User: The target is the eukaryotic AP complex subunit sigma.

Target sequence: MIHFVLLISRQGKVRLTKWYSPYTQKERSKVIRELSGVILSRAPKLCNFVEWRGHKVVYKRYASLYFCMCIDDADNELEVLEMIHHFVEILDRYFGSVCELDLIFNFHKAYYILDEILICRRASGVEQKKLLLG

Starting nanobody, numbered sequentially along the chain: QVQLQESGGGLVQPGGSLRLSCAASGSSISDYTVGWYRQVPGKERELVATIIDDGSAGFADSARGRFTISRGNAKNTVYLQMNNLKPEDTAVYYCWSQDPAFGPDETWGQGTQVTVSS

Co-folded model of the target and the binder:
Amino acid sequence: MIHFVLLISRQGKVRLTKWYSPYTQKERSKVIRELSGVILSRAPKLCNFVEWRGHKVVYKRYASLYFCMCIDDADNELEVLEMIHHFVEILDRYFGSVCELDLIFNFHKAYYILDEILICRRASGVEQKKLLLG
Amino acid sequence: QVQLQESGGGLVQPGGSLRLSCAASGSSISDYTVGWYRQVPGKERELVATIIDDGSAGFADSARGRFTISRGNAKNTVYLQMNNLKPEDTAVYYCWSQDPAFGPDETWGQGTQVTVSS
């Protein structure tokens, strides 16, 4: 299960969130502060996974943004990395070289694309191709 | 939690100017993304302008060069200055806000009518 998605800047400013687990407002603020600190402090050579609060956080930096997804221990980190790459690939195709301002100005489109990718994750590979190509 | 109230709409001649205000209550919007949308009857709402926490702004092509957006954080208010108004700018203008920390949850105002008479 994906518990949440975060997009954060290099300065630690949150630019997009999606919460799938029941977090209170206090818990969301704490997650953002702590996880930003953990991810932004990691050396570039470290792997794209980190254990955090009994979960795994998969992250990848693209340009000025860190794309982060929190998952269960049983979930496949490599599939989640592929999902992050695919999300960025679609954004790049749509915006022609995605940057932080493109996401801000096109807030609703960014969330729509994220939702489409996460819905397609639950379909079979054939169904996933049909949804993405349709 | 956040509530938005628009004001400043009205009737104006072509080439005129209006300043719309979006006053927020319930919570501070200084860290929020705030925007203005407009809607002509029978059409979808379209984005006009946005402003983020650091004051960076974006504009639709139809607004670029004529409209500016700014924050009055001491008054918890966002402003849309509309200059050189045209009949095609006639619409209901809605304020919109979103706290990026709280997902796709968004708040809309009730709208203010702008009419540019030809």

All structures and outcomes here are computed rather than measured, with each change judged by how a predicted interface scores.

What does T33V in the nanobody's CDR1 do?

Expert: T33V ranks better and becomes the incumbent. The threonine only grazes the target's I104, whereas valine rests against it. Replacing a hydroxyl with a methyl keeps the branched shape and probably suits this nonpolar neighbour.

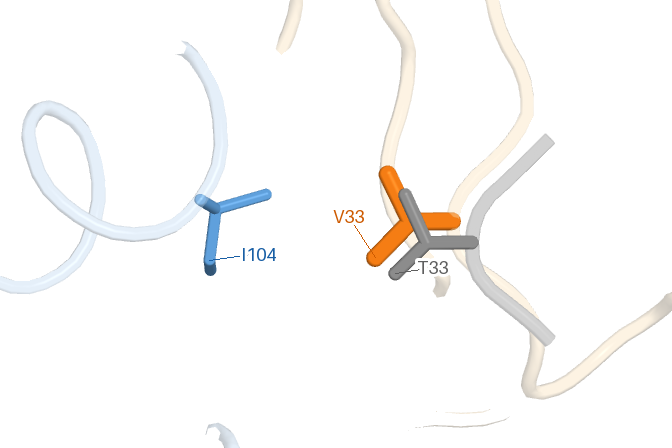
T33V beside target I104, with the old side chain gray, the new one orange and the target blue. Each close-up shows one of several predicted models, with close polar atoms joined by dashes; the description keeps to bonds found in a majority of the models.

User: What about F102W with G103K in CDR3?

Expert: This mutant is far inferior by the score. Binder F102 lies against target Q25 and R28, and the G103 backbone hydrogen-bonds to target T17. The mutant cannot be placed reliably, so contacts cannot show which larger side chain is responsible.

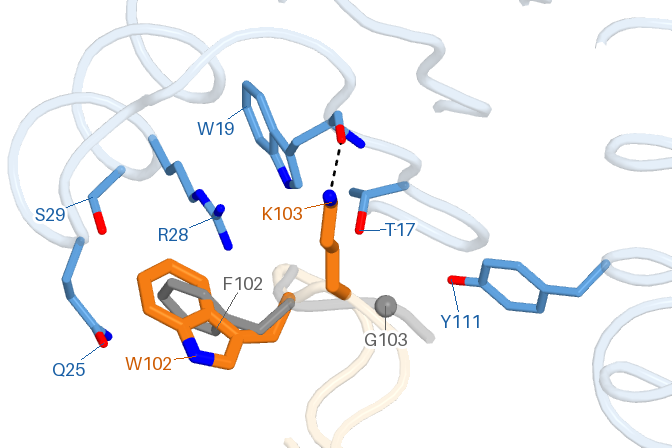
F102W and G103K, with target T17, W19, Q25, R28 and Y111.

User: And A57S in CDR2?

Expert: It is predicted to be neutral, so A57 stays. Neither alanine nor serine touches the target consistently, which suggests the added hydroxyl has no partner there.

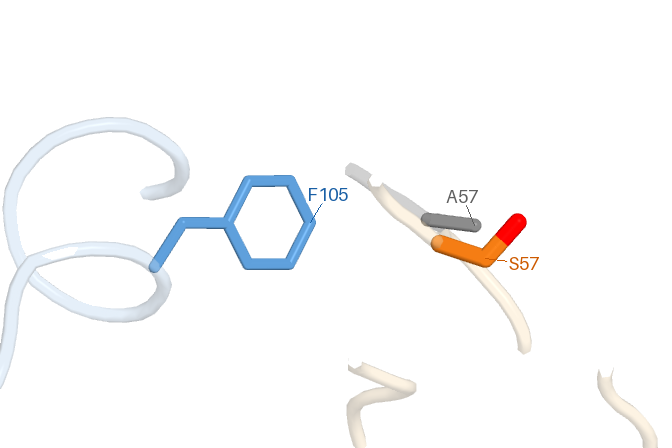
A57S, shown with target F105.

User: How does F102L fare?

Expert: F102L is predicted to be tolerated, without displacing the incumbent. Leucine keeps the contact with target Q25 and trades packing against target R28 for a backbone hydrogen bond to it. An aromatic ring seems dispensable here.

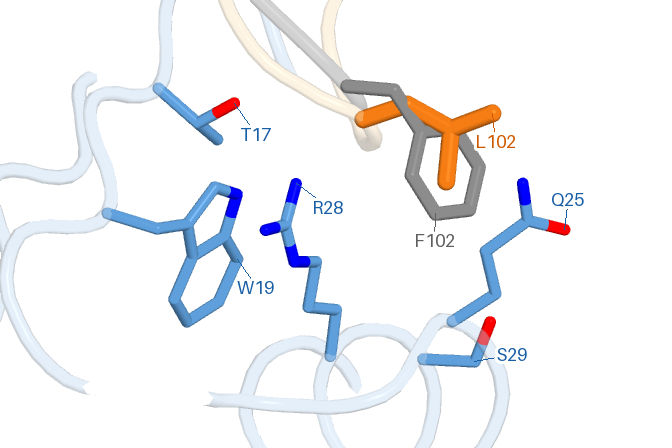
F102L near target T17, W19, Q25 and R28.

User: What happens with D53Y and A57R together?

Expert: The modelled interface deteriorates sharply, and both are dropped. Binder D53 forms salt bridges with target K13 and R15, which tyrosine cannot reproduce, while A57 has no regular partner. Making CDR2 more positive near this basic patch may be unfavorable, but there is no dependable pose to confirm it.

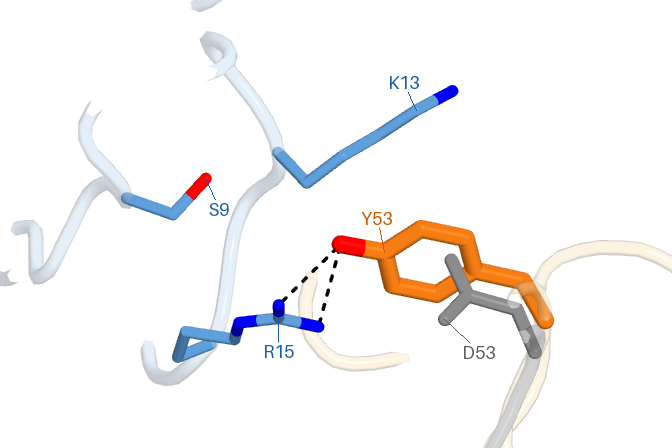
D53Y with target S9, K13 and R15.

User: Suppose I52L in CDR2 is paired with P100F in CDR3?

Expert: The pair ranks worse and is set aside. Leucine keeps the contact with target I104 and adds L101. Phenylalanine retains proline's contacts with target V14 and R15 and reaches I104, F107 and Y111. However, the backbone-to-backbone hydrogen bond with target T17 disappears, as does the bridge from binder D53 to target K13. More hydrophobic contact does not guarantee a better rank.

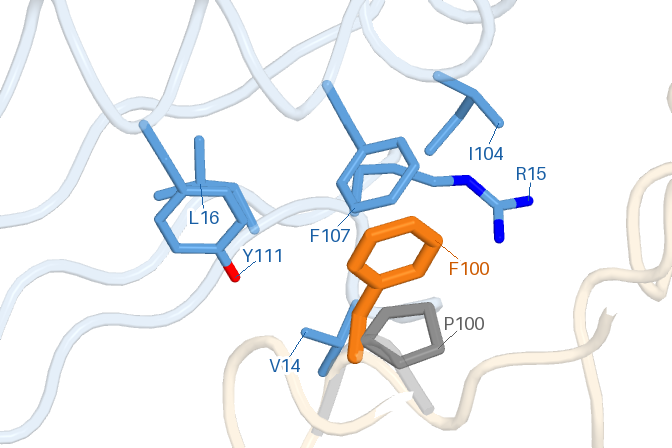
P100F among target V14, R15, I104, F107 and Y111.

User: What about T50H and I52L in CDR2 with Q98F in CDR3?

Expert: This mutant is far superior by the score and becomes the incumbent. H50 meets target F105 as threonine does, and L52 again adds target L101. Where glutamine contacts target F107, F98 covers both I104 and F107. Binder V33 also gains target F105.

Fuller coverage of this hydrophobic helical surface plausibly outweighs the costs: binder D53 loses its bridge to target K13, backbone bonds to target T17 and W19 go, and binder D54 approaches the like-charged target E100. No single change can be credited.

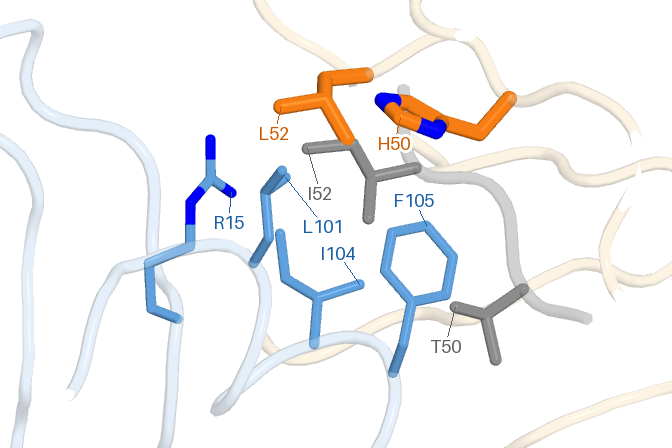
I52L and T50H with target R15, L101, I104 and F105.

User: From there, what do V33L, H50T and F98H do?

Expert: They are predicted to be strongly deleterious, so the incumbent stands. Its V33, H50 and F98 together cover target I104, F105 and F107. The mutant has no trustworthy placement, although a polar histidine at 98 and a longer side chain at 33 could both disturb that fit.

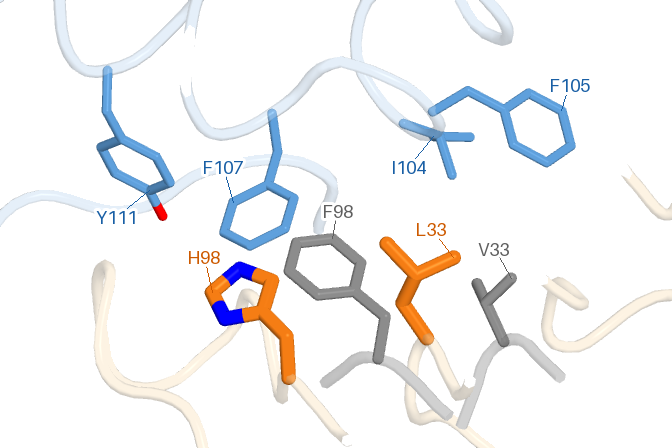
V33L and F98H with target I104, F105, F107 and Y111.

User: And W96V with P100Q, both in CDR3?

Expert: The modelled interface deteriorates, and neither is kept. W96 lies against target F105 and F107, while valine makes no lasting contact. Q100 preserves proline's contacts with target V14 and R15 and adds hydrogen bonds to T17 and the I104 backbone. Elsewhere, binder L52 loses target I104, and binder G103 its bond to target T17. Losing the broad tryptophan ring is a plausible cause, though it is not isolated.

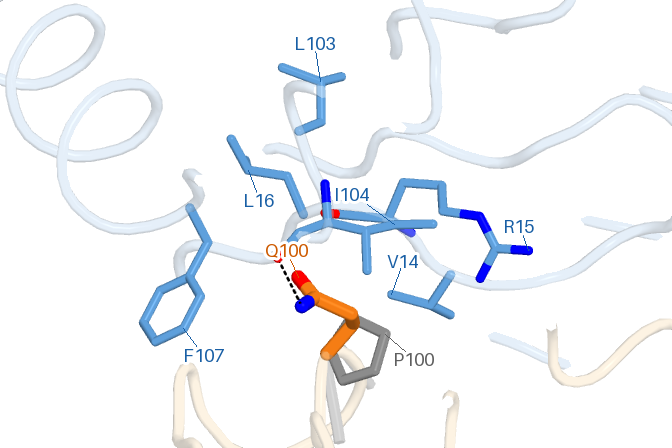
P100Q among target V14, R15, L16, I104 and F107.

User: How do L52W, P100Y and A101T compare?

Expert: They rank far worse and are discarded. In the incumbent, L52 touches target L101 and I104, P100 touches target V14 and R15, and A101 also meets V14. All three replacements are bulkier, so crowding is possible, but the mutant's position is too uncertain to tell.

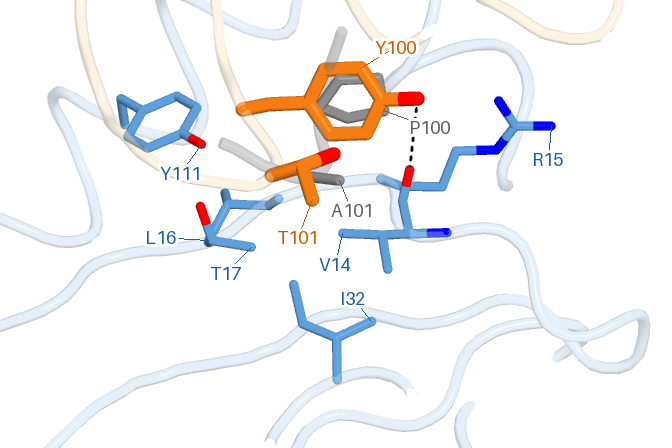
P100Y and A101T with target V14, R15, L16, T17 and I32.

User: What of D53Y, F98M and P104D?

Expert: The combination is predicted to be severely damaging and is not adopted. It removes the salt bridge to target R15, the ring against target I104 and F107, and the CDR3 proline against target F107 and Y111. Aspartate would probably suit those aromatics poorly, though no reliable pose shows the new contacts.

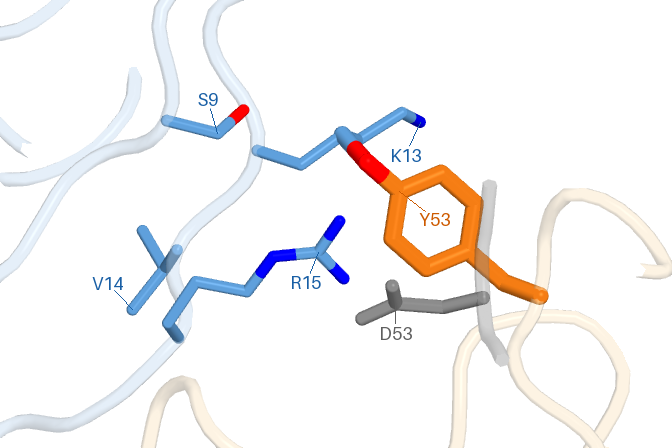
D53Y beside target S9, K13, V14 and R15.

User: And if D53Y comes with P100L and P104F?

Expert: That mutant also ranks far below the incumbent, with no settled placement. The prolines, which contact target V14 and R15 and target F107 and Y111 respectively, may help shape CDR3. Every mutant containing D53Y so far fares badly, but always alongside other changes.

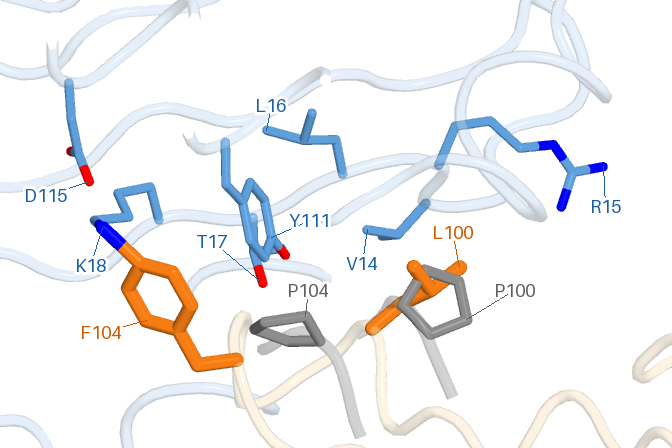
P100L and P104F with target V14, R15, T17, K18 and Y111.

User: What does S56R in CDR2 do alone?

Expert: S56R is far inferior by the score, so serine stays. S56 has no consistent partner, whereas arginine brings its positive charge near target R15. Binder V33 and W96 both lose target F105, although binder P100 regains its backbone bond with target T17. Uncompensated repulsion may be shifting the nanobody on the hydrophobic patch.

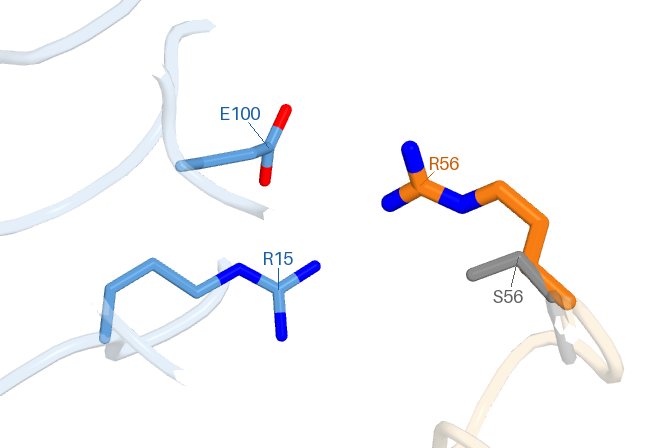
S56R near target R15 and E100, with the old binder laid onto the new pose.

User: How about D54E, W96H and P104A?

Expert: The modelled interface deteriorates greatly, leaving the incumbent in place. Binder D54 touches target K13 near E100, while W96 and P104 between them cover target F105, F107 and Y111. Glutamate keeps the charge and the other changes reduce nonpolar surface, which may matter, but no credible pose emerges to check this.

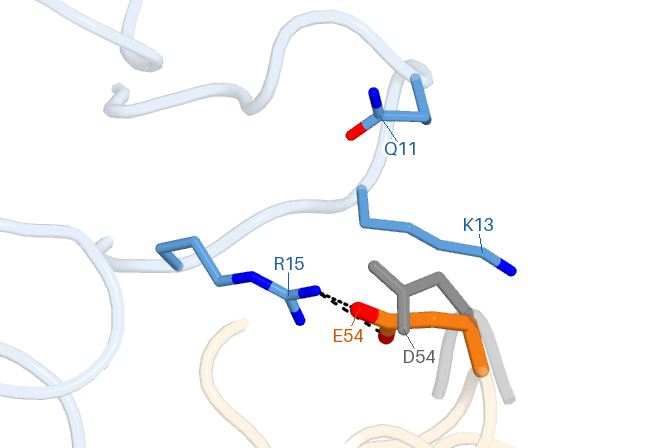
D54E with target Q11, K13 and R15.

User: What follows from D99N and D105H in CDR3?

Expert: They are predicted to be beneficial, and both join the incumbent. Neither aspartate has a stable target contact, nor does N99, and H105 only brushes target F107. Binder F102 loses its packing against target Q25. These contacts do not explain the gain; removing two negative charges might favor the loop's conformation.

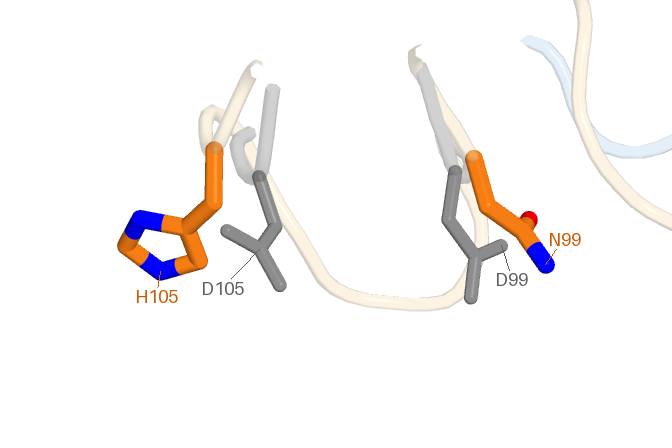
D105H and D99N, with no target residue close enough to be drawn.

User: And F102Y with G103R?

Expert: This pair is inferior by the score and is not carried forward. F102 now only skims target T17 and Q25, and G103 skims target T17 and Y111. Tyrosine settles against target Q25 and R28, while arginine finds no regular partner. Together with the G103K mutant, this hints that long cationic side chains suit position 103 poorly, though position 102 changes both times.

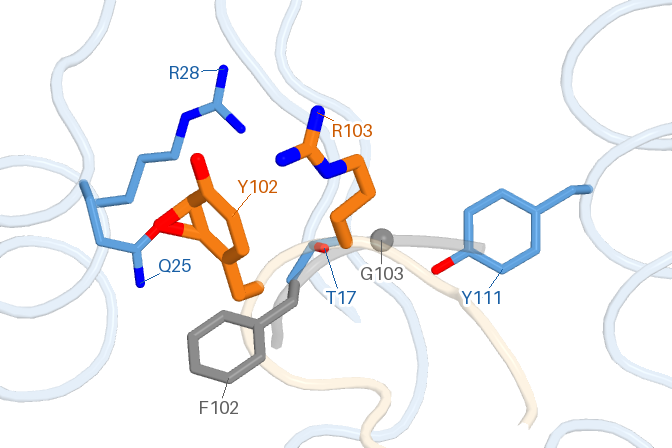
F102Y and G103R with target T17, Q25, R28 and Y111.

User: What about S56R, G103S and H105L together?

Expert: The modelled interface improves, making this the incumbent. Unlike serine, R56 sits near target R15, but this time it also forms a salt bridge with target E100. S103 gives up glycine's faint contacts. L105 lies against target F107 and Y111, which binder P104 relinquishes. Binder P100 gains target L16, and binder A101 gains a backbone hydrogen bond to target Q25.

Leucine may suit the aromatic patch better than histidine, and the bridge may offset arginine's repulsion. Neither effect is isolated, but the fate of S56R appears to depend on its context.

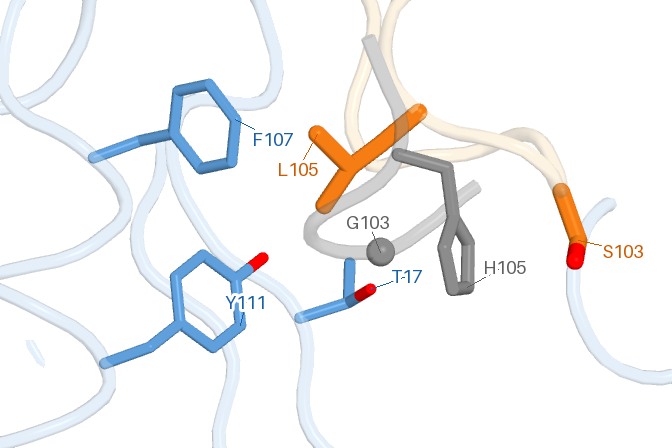
H105L and G103S with target T17, F107 and Y111.

User: What does D53N do?

Expert: D53N ranks about the same, so D53 remains. Asparagine still touches target K13 and replaces the salt bridge to target R15 with a hydrogen bond. Binder D54 takes over that bridge, which probably compensates, and binder R56 adds a hydrogen bond to target Q11.

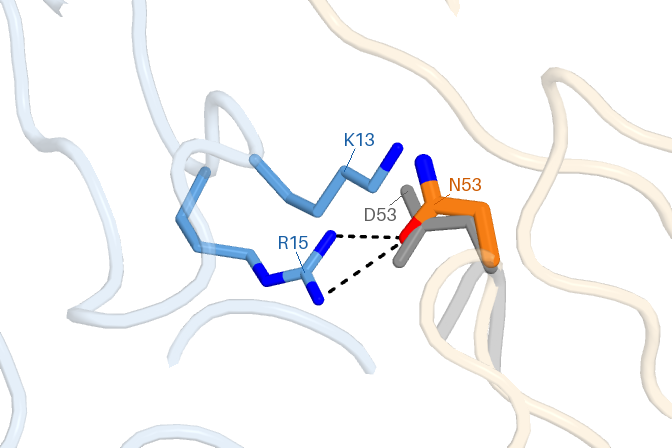
D53N beside target K13 and R15.

User: Which design ranks best overall?

Expert: The incumbent carrying T33V, T50H, I52L, S56R, Q98F, D99N, G103S and D105L relative to the start. It ranks far better than the starting nanobody, and its interface is predicted with confidence.

Final sequence: QVQLQESGGGLVQPGGSLRLSCAASGSSISDYVVGWYRQVPGKERELVAHILDDGRAGFADSARGRFTISRGNAKNTVYLQMNNLKPEDTAVYYCWSFNPAFSPLETWGQGTQVTVSS

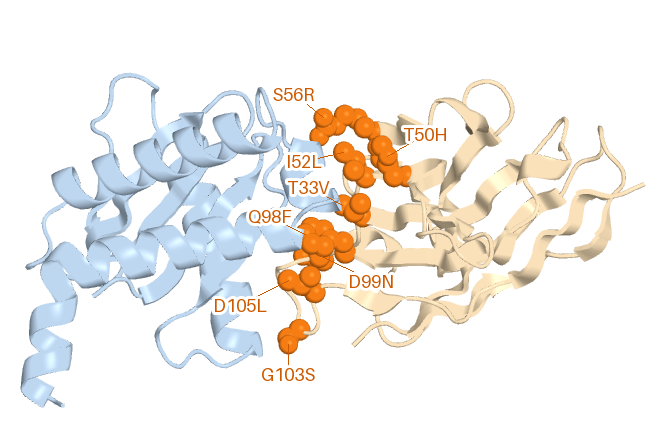
The whole final complex, with the target pale blue, the binder pale orange and side chains that differ from the start as orange spheres.

User: What does this target want from a binder?

Expert: The predictions favor broad nonpolar coverage of target L101, I104, F105, F107 and Y111. The binder supplies it with aromatic W96 and F98, compact V33, and leucines at 47, 52 and 105, with H50 also against target F105. Small residues, binder P100 and A101, fit the target stretch from V14 to T17 and contribute backbone hydrogen bonds.

Around that core, the predictions favor an acidic partner for target R15 at binder position 53 or 54, and they retain the hydrogen bond from binder E106 to target H108. Arginine at binder position 56 appears acceptable when it also reaches target E100.

They disfavor uncompensated positive charge near target R15. Mutants with tyrosine at binder position 53, smaller residues at 96, replacements for the prolines at 100 or 104, or long cationic side chains at 103 also rank worse, though those warnings all come from combined changes.